The target was the LPS export ABC transporter periplasmic protein LptC from a Rhodothermaceae bacterium.

Target sequence: MISQADSDLDESLPRLRISADHVQWVGESDTTIQHLQGLEKKVEVVIHDSTGAFSALLKADHVIYYKDEEYFIAEGGVLIETDDDRTLATERIGWWERDQLLRTDEFVHITTPEEIVSGMGLEATEDLSTYQIGRFRAEIMIDQ

Starting minibinder: STKLRYTLKDLGLKTFSLKDAENLIDSVFRDQIGPFRLIGSRIRPVDSGIVGIAFAEAESGYIYRLILIYDKKRKTADVDLVRLN

Structure prediction before any mutation:
């Protein structure tokens, strides 16, 4: 098992702890893009809040980090689980780590203690405390 | 529209959770319209039980709306399925 990302990314990304089977830099002229791959087990990204407490765990087959853009793409069976029983499942999601924002155009499935929601497109906070599914307005139809 | 009613005994359940409602919605779509693609859904508790709404596209291209209402006192889930187009 190899986890090169732990040492370098921890210094530039203090909120995160990342575990991956393989890490690859893309292209000679562009060393600012990292591909993190899960071979035997998924890539895992442990996310801490501003106080340093555990906030969420992200799992995916493949995570791409664009260092200059401060932006992550997670893809392949993406699962995000928070410390307060919220989960998000999708096939591909973008994540602006500095802004703590998630966005995807793909189908998402969200489970919380208060509801289960699914639909196409999502904008959310990384702790899933706030989310909007862009193509579905189920709340209006349930209030009938 | 198609109206269906299920008791907990019909479903082999002792209680009815949000996940049970999701499973029932999936089962009703599959039984009534065959293979389908979920367009979106929302399932939440209310004081009287659980309510859910879901939209699906059948292989035919028809769009269906499903409303689920579970009454925790009666221990019944009522499902109303309608074709929208």
């Amino acid at each position: 098992m190899i986890s090169q990302a732990d040492s370098d990314l921890d210094e530039s990304l203090p909120r995160l702890r990342i575990s991956a089977d393989h890490v690859q830099w893309v292209g000679e002229s562009d060393t600012t893009i990292q591909h993190l791959q899960g071979l035997e087990k998924k890539v895992e990204v442990v996310i801490h809040d501003s106080t340093g407490a555990f906030s969420a765990l992200l799992k995916a087959d493949h995570v791409i980090y664009y260092k200059d853009e401060e932006y992550f793409i997670a893809e392949g069976g993406v699962l995000i689980e928070t410390d307060d029983d919220r989960t998000l499942a999708t096939e591909r999601i973008g994540w602006w780590e500095r802004d703590q924002l998630l966005r995807t155009d793909e189908f998402v499935h969200i489970t919380t203690p208060e509801e289960i929601v699914s639909g196409m497109g999502l904008e959310a906070t990384e702790d899933l405390s706030t989310y909007q599914i862009g193509r579905f307005r189920a709340e209006i139809m349930i209030d009938q | 529209s198609t109206k269906l009613r299920y008791t907990l005994k019909d479903l082999g359940l002792k209680t009815f959770s949000l996940k049970d409602a999701e499973n029932l919605i999936d089962s009703v779509f599959r039984d009534q319209i065959g293979p389908f693609r979920l367009i979106g859904s929302r399932i939440r508790p209310v004081d009287s039980g659980i309510v859910g709404i879901a939209f699906a596209e059948a292989e035919s291209g028809y769009i269906y709306r499903l409303i689920l209402i579970y009454d925790k006192k009666r221990k019944t889930a009522d499902v109303d399925l309608v074709r929208l187009n």

All structures and outcomes were computed rather than measured, with each change in binding reflecting how a structure prediction model rated that variant's interface.

The first candidate was G40R+V51F+F55L. On the binder's third strand, Phe55 packed against target Phe136 and Met141 and Val51 made no lasting contact; on the second, Gly40 grazed target Ser118, Gly119 and Phe136. Predicted affinity fell sharply, and the binder could not be reliably placed. Arginine may have crowded the space that glycine left open.

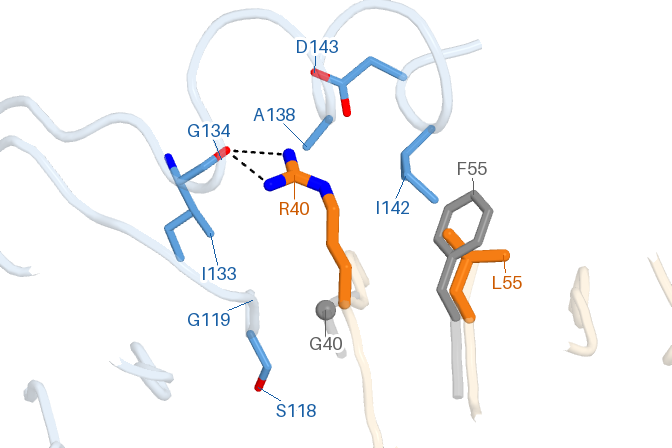
G40R+F55L with target Ser118, Gly119 and Ile142; old side chains are gray, new ones orange and target residues blue. The close-ups each come from a single predicted structure, whose polar contacts are dashed; a bond that most other predictions lack is treated as absent in the text.

In K19N+R44Q+F55L, the leucine returned alongside substitutions at helical Lys19, which brushed target Ile116, and Arg44, which skimmed target Glu114 and Glu115. Predicted binding was essentially unchanged, so the starting sequence remained the working design. Both light contacts persisted, and Leu55 kept target Phe136 but lost Met141, suggesting that a smaller hydrophobe could serve there.

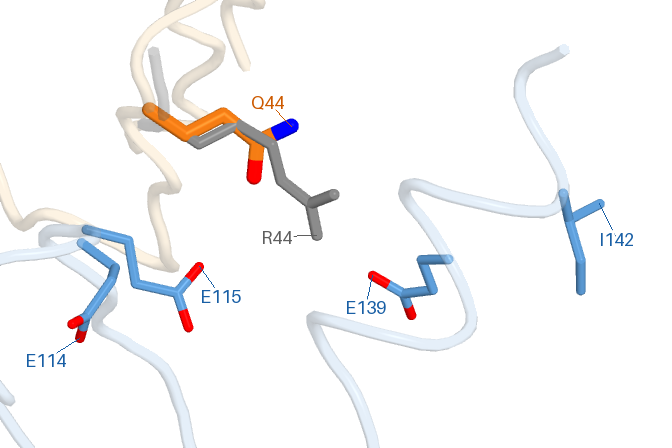
R44Q with target Glu114 and Glu115.

S41D+I43K+R44H altered Arg44 and two strand neighbours: Ser41, hydrogen-bonded to target Ser118 through backbone and side chain, and Ile43, backbone-paired with target Ile116. It came out far behind in the prediction. No dependable complex emerged, perhaps because new charges were costly to bury along the paired strands.

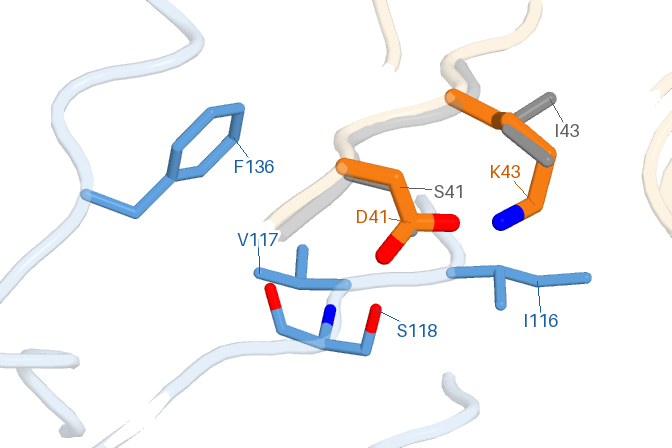
S41D+I43K laid onto the earlier pose, with target Ile116 and Ser118.

Next came L18F+R42F+I43V. Binder Leu18 rested on target Glu115 and Ile116, Ile43 paired with the latter, and Arg42 formed a salt bridge to target Glu115 while lying against Val117 and Ile142. The modelled interface deteriorated badly, leaving the binding mode uncertain. Losing the salt bridge was one plausible cause.

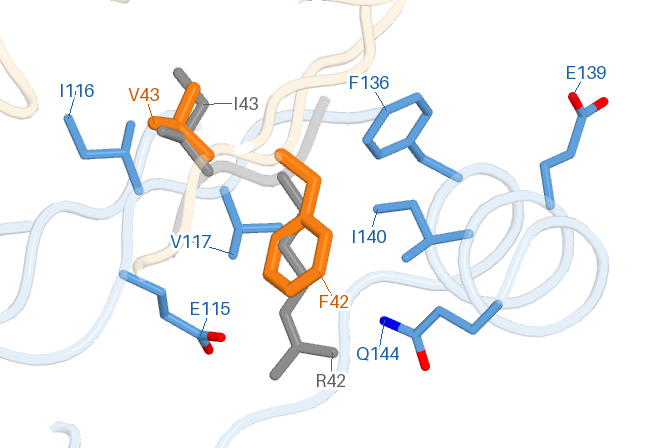
R42F+I43V with target Glu115, Ile116 and Val117.

K19R+I53F+F55R changed Lys19, beside target Ile116, and the hydrophobic pair of Ile53 and Phe55, which covered target Phe136, Met141 and Ile142. This was a poorer predicted binder. Arg19 behaved as lysine had, but Phe53 only grazed target Asp143 and Arg55 found no partner, so lost nonpolar packing probably mattered.

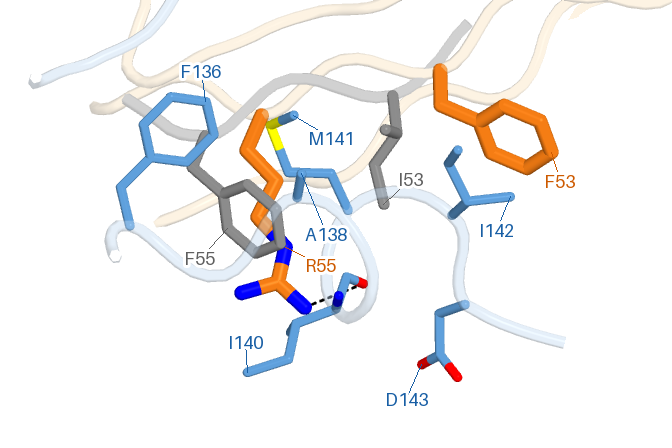
I53F+F55R with target Phe136, Met141, Ile142 and Asp143.

G40I+S41T+I53H replaced the two binder residues by target Ser118, plus the isoleucine on target Ile142. Predicted affinity dropped steeply. The binder shifted: Thr41 kept only the backbone pairing, Ile40 picked up faint contacts with target Ile133 and Ala138, and His53 disengaged. Added bulk on the strand may have displaced the binder.

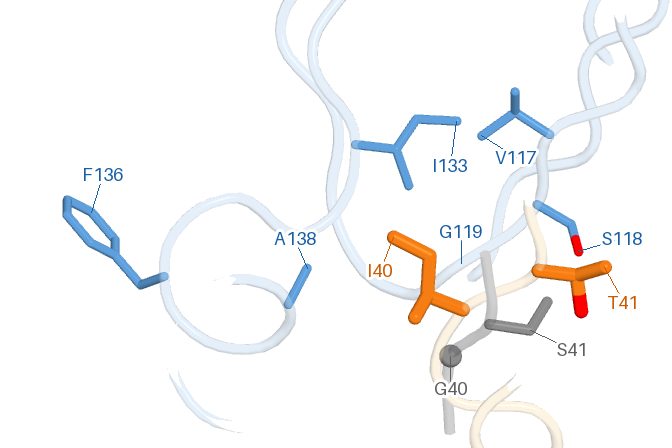
G40I+S41T with target Ser118, Gly119, Ile133 and Ala138.

L38F+G40W+P45E spanned the second strand, from Leu38 on target Phe107, through Gly40, to Pro45 at the fringe of target Glu114. It was predicted to diminish binding greatly. Without a trustworthy pose the cause was unclear, though a large residue had again replaced glycine.

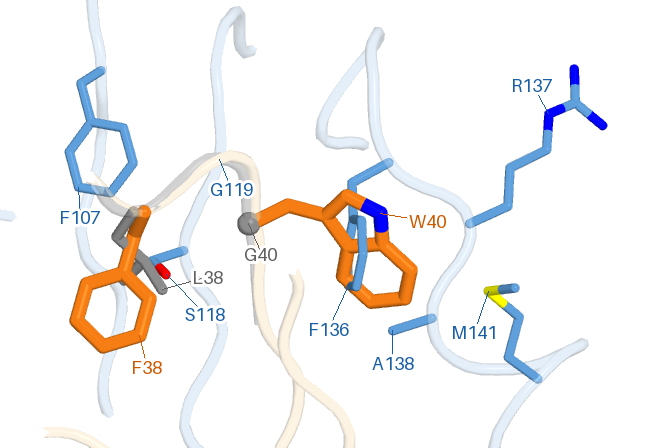
L38F+G40W laid onto the earlier pose, with target Phe107, Gly119 and Phe136.

L18H+E22R+G40E combined another Gly40 substitution with two in the helix, where Leu18 met target Glu115 and Ile116 and Glu22 hydrogen-bonded to target His109. The candidate finished well behind in the prediction, with no settled placement. Either the altered helix contacts or the loss of glycine at position 40 could have been responsible.

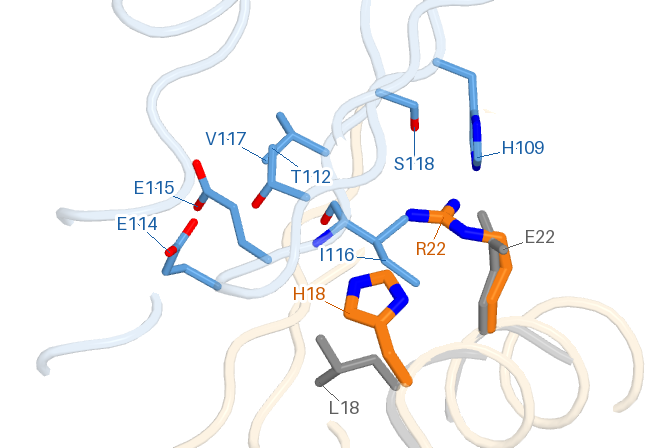
L18H+E22R laid onto the earlier pose, with target His109, Glu115 and Ile116.

In I39Y+S41M+I67T, the outgoing Ile39 had skimmed target Phe107, Gly119 and Met120, Ser41 had bonded to target Ser118, and fourth-strand Ile67 had no regular partner. Predicted affinity held level. Tyr39 added a glancing contact with target Phe136, and Met41 retained just the backbone pairing, which suggested that the serine hydroxyl was dispensable.

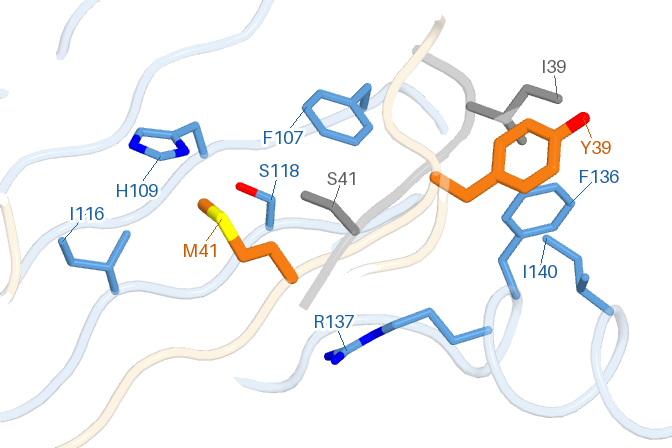
I39Y+S41M with target Phe107, Ser118 and Phe136.

R44N+P45Y+I67S, still built on the starting sequence, changed Ile67 again, together with Arg44 and Pro45 at the end of the second strand. Both had lightly touched target Glu114, and the arginine also reached Glu115. This was a much poorer predicted binder. Its position on the target was unresolved, so no contacts explained the result, although a tyrosine ring may have been hard to accommodate beside the target loop.

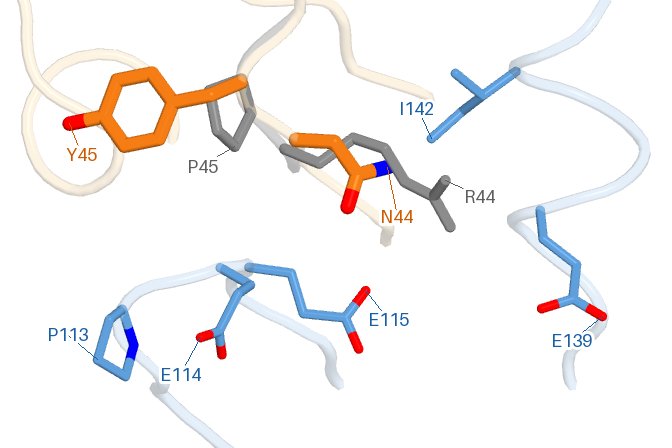
R44N+P45Y laid onto the earlier pose, with target Pro113, Glu114 and Glu115.

I39E+S41L+P45K revisited Ile39, by target Met120, and Ser41, opposite target Ser118, along with Pro45 near target Glu114. Predicted affinity rose markedly, and this became the working design. Leu41 packed against target Ile116 while staying paired with Ser118, and Lys45 hydrogen-bonded to the backbones of target Pro113 and Glu114. Glu39 still made only light contacts, but binder Leu18 and Arg44 gained packing on target Glu114 and Glu115, respectively. Proline lacks an amide hydrogen, so replacing it plausibly extended the strand pairing while leucine buried more nonpolar surface, though neither effect was isolated. Removing proline had not been enough in the candidates carrying Glu45 or Tyr45, so the lysine side chain may also have contributed.

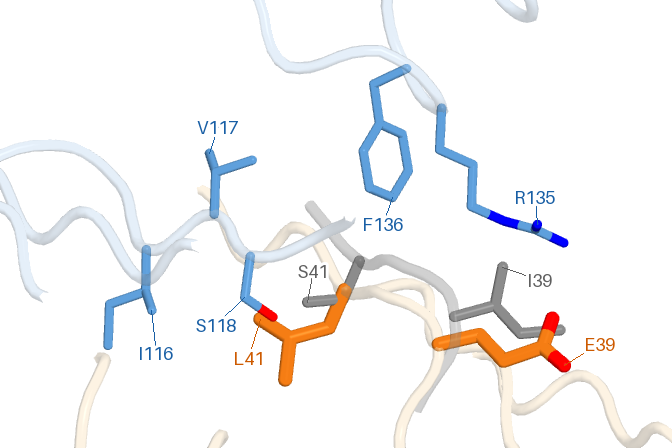
I39E+S41L with target Ile116, Ser118, Arg135 and Phe136.

On that background, E22A+R44E+F55M replaced Glu22, which bonded to target His109 and leaned on Ile116; Arg44, now against target Glu115; and Phe55, which here only brushed target Glu139. The modelled interface deteriorated severely. Ala22 lost the hydrogen bond, Glu44 sat close to the like charge of target Glu115, and Leu41 gave up one bond to target Ser118. Met55 did pack against target Phe136, but repulsion and the loosened helix probably outweighed that.

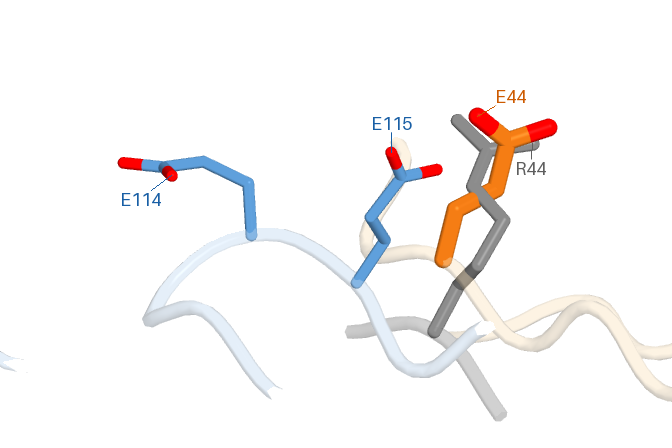
R44E with target Glu114 and Glu115.

R42A+I43W+F55D changed Phe55 and the middle of the paired strand, where Arg42 bridged to target Glu115 and lay across Val117 and Phe136, and Ile43 bonded to the backbone of target Ile116. Predicted affinity plunged, and no credible arrangement was found. As with the earlier phenylalanine, alanine at position 42 could not supply the salt bridge, though the bulky tryptophan or the aspartate near a nonpolar patch might equally have hurt.

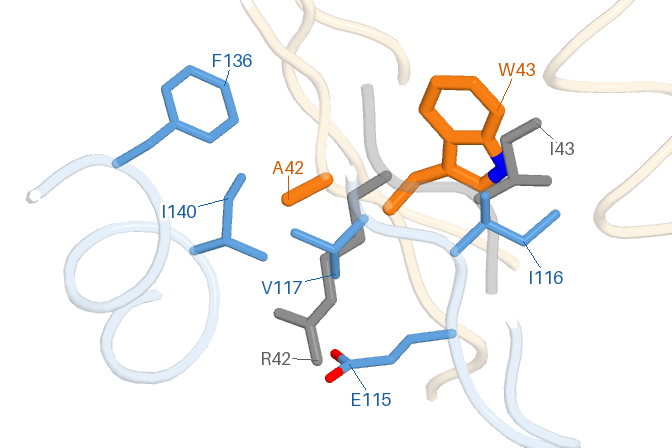
R42A+I43W with target Glu115, Ile116, Val117 and Phe136.

In L38E+E39D+R44L, the departing residues were Leu38 on target Phe107, Glu39 at the edge of target Gly119 and Met120, and Arg44 on target Glu115. The candidate trailed far behind in the prediction and could not be docked with any certainty. Setting a carboxylate against an aromatic ring, and a hydrophobe beside an acidic stretch, probably mismatched both ends of the strand.

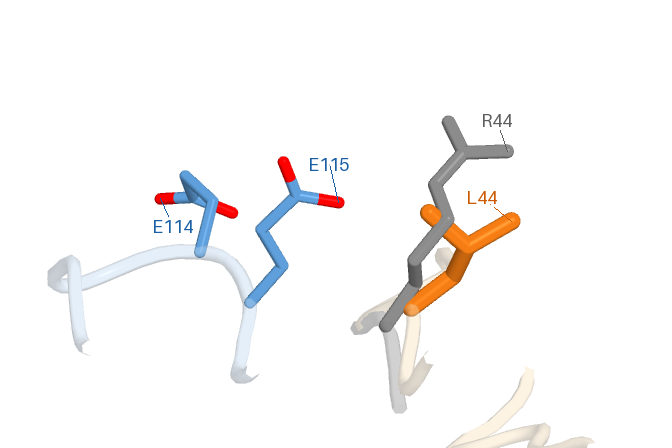
R44L laid onto the earlier pose, with target Glu114 and Glu115.

V51N+Y62K+I67T made three positions more polar: Val51 on the third strand, and Tyr62 and Ile67 on the fourth, none in persistent contact with the target. It was predicted to boost binding, and all three substitutions joined the working design. The new residues also stayed clear of the target. Elsewhere, binder Glu39 gained packing on target Phe136 and Arg44 formed a salt bridge to target Asp143, while Leu41 lost one bond to target Ser118. The benefit was presumably indirect, and the contacts did not reveal which substitution produced it.

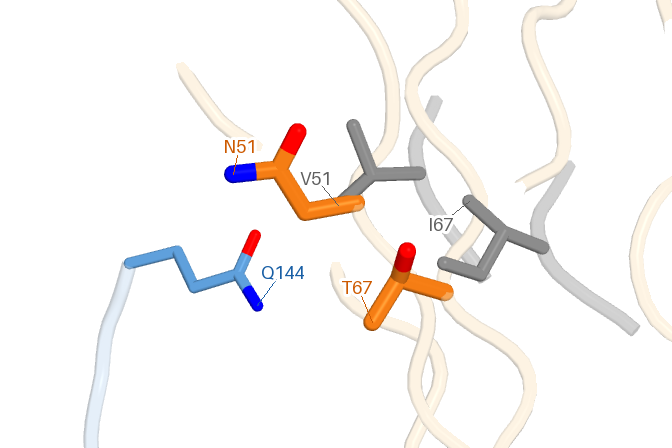
V51N+I67T with target Gln144.

L41I+I43Q+R65E altered Leu41, packed against target Ile116 and paired with Ser118; Ile43, paired with target Ile116; and Arg65, unengaged on the fourth strand. Predicted affinity fell a long way. The backbone pairing survived, Gln43 leaned on target Ile116, and Arg42 added contacts with target Ala138 and Ile142. However, Ile41 no longer covered target Ile116, and Glu39 left target Phe136. Branching close to the backbone may have denied isoleucine the reach of leucine, with polar glutamine a poor stand-in.

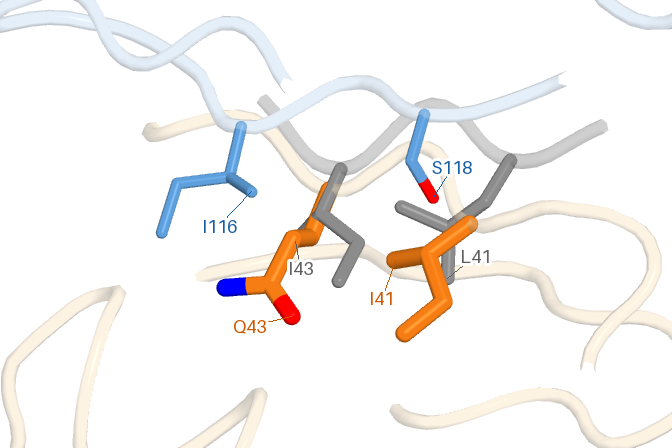
L41I+I43Q with target Ile116 and Ser118.

E39Y+L41I+I63P repeated the isoleucine and replaced Glu39, which by now paired with the backbone of target Met120, bridged to Arg135 and rested on Phe136. Fourth-strand Ile63 had only grazed that phenylalanine. The candidate came out behind in the prediction. Tyr39 made merely glancing contacts, Ile41 packed against target Ser118 instead of Ile116, Pro63 was out of contact, and Arg44 lost its bridge to target Asp143. Forfeiting two salt bridges was a likely cost, and proline may have disturbed the binder's sheet.

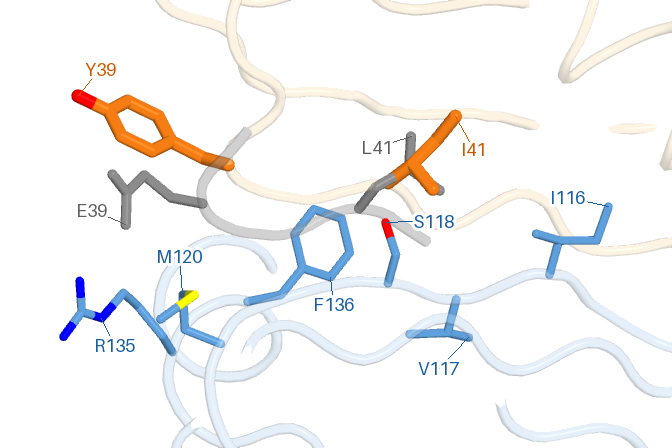
E39Y+L41I with target Ile116, Ser118, Met120, Arg135 and Phe136.

The best design overall carried I39E+S41L+P45K+V51N+Y62K+I67T. It was a far better predicted binder than the starting sequence, with a confidently modelled interface.

Final sequence: STKLRYTLKDLGLKTFSLKDAENLIDSVFRDQIGPFRLEGLRIRKVDSGINGIAFAEAESGKIYRLTLIYDKKRKTADVDLVRLN

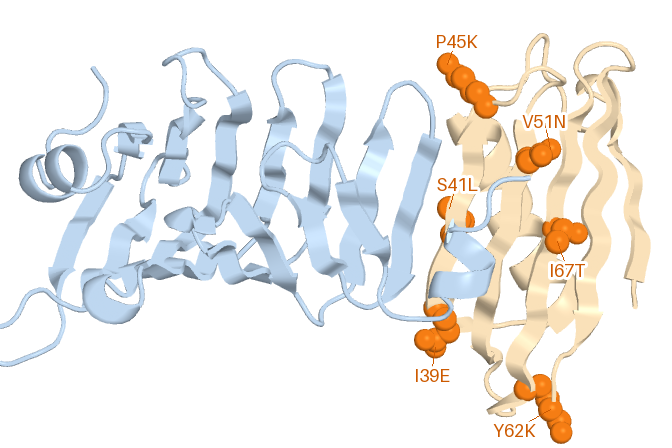
The final complex, with the target pale blue, the binder pale orange and the side chains that differ from the start as orange spheres.

The predictions favored a binder whose second strand paired along the target's edge, with binder positions 39, 41, 43 and 45 bonding to the backbones of target Met120, Ser118, Ile116 and Glu114, respectively. Leucine at 41 and lysine at 45 suited this arrangement, although they were only tested together. Complementary charges flanked the pairing: binder Glu39 met target Arg135, Arg42 met target Glu115, and Arg44 met target Asp143. Nonpolar cover came from Leu18 and Leu41 on target Ile116, Leu38 on target Phe107, and Phe55 on target Phe136 and Ile140, while Glu22 tied the helix to target His109.

Because substitutions always came in groups, the things to avoid remained inferences. The predictions disfavored every candidate that enlarged binder Gly40 or replaced Leu18, Glu22, Leu38, Arg42, Ile43 or Ile53. They also went against candidates with an acidic or beta-branched residue at 41, glutamate at 44, or a charge at 55.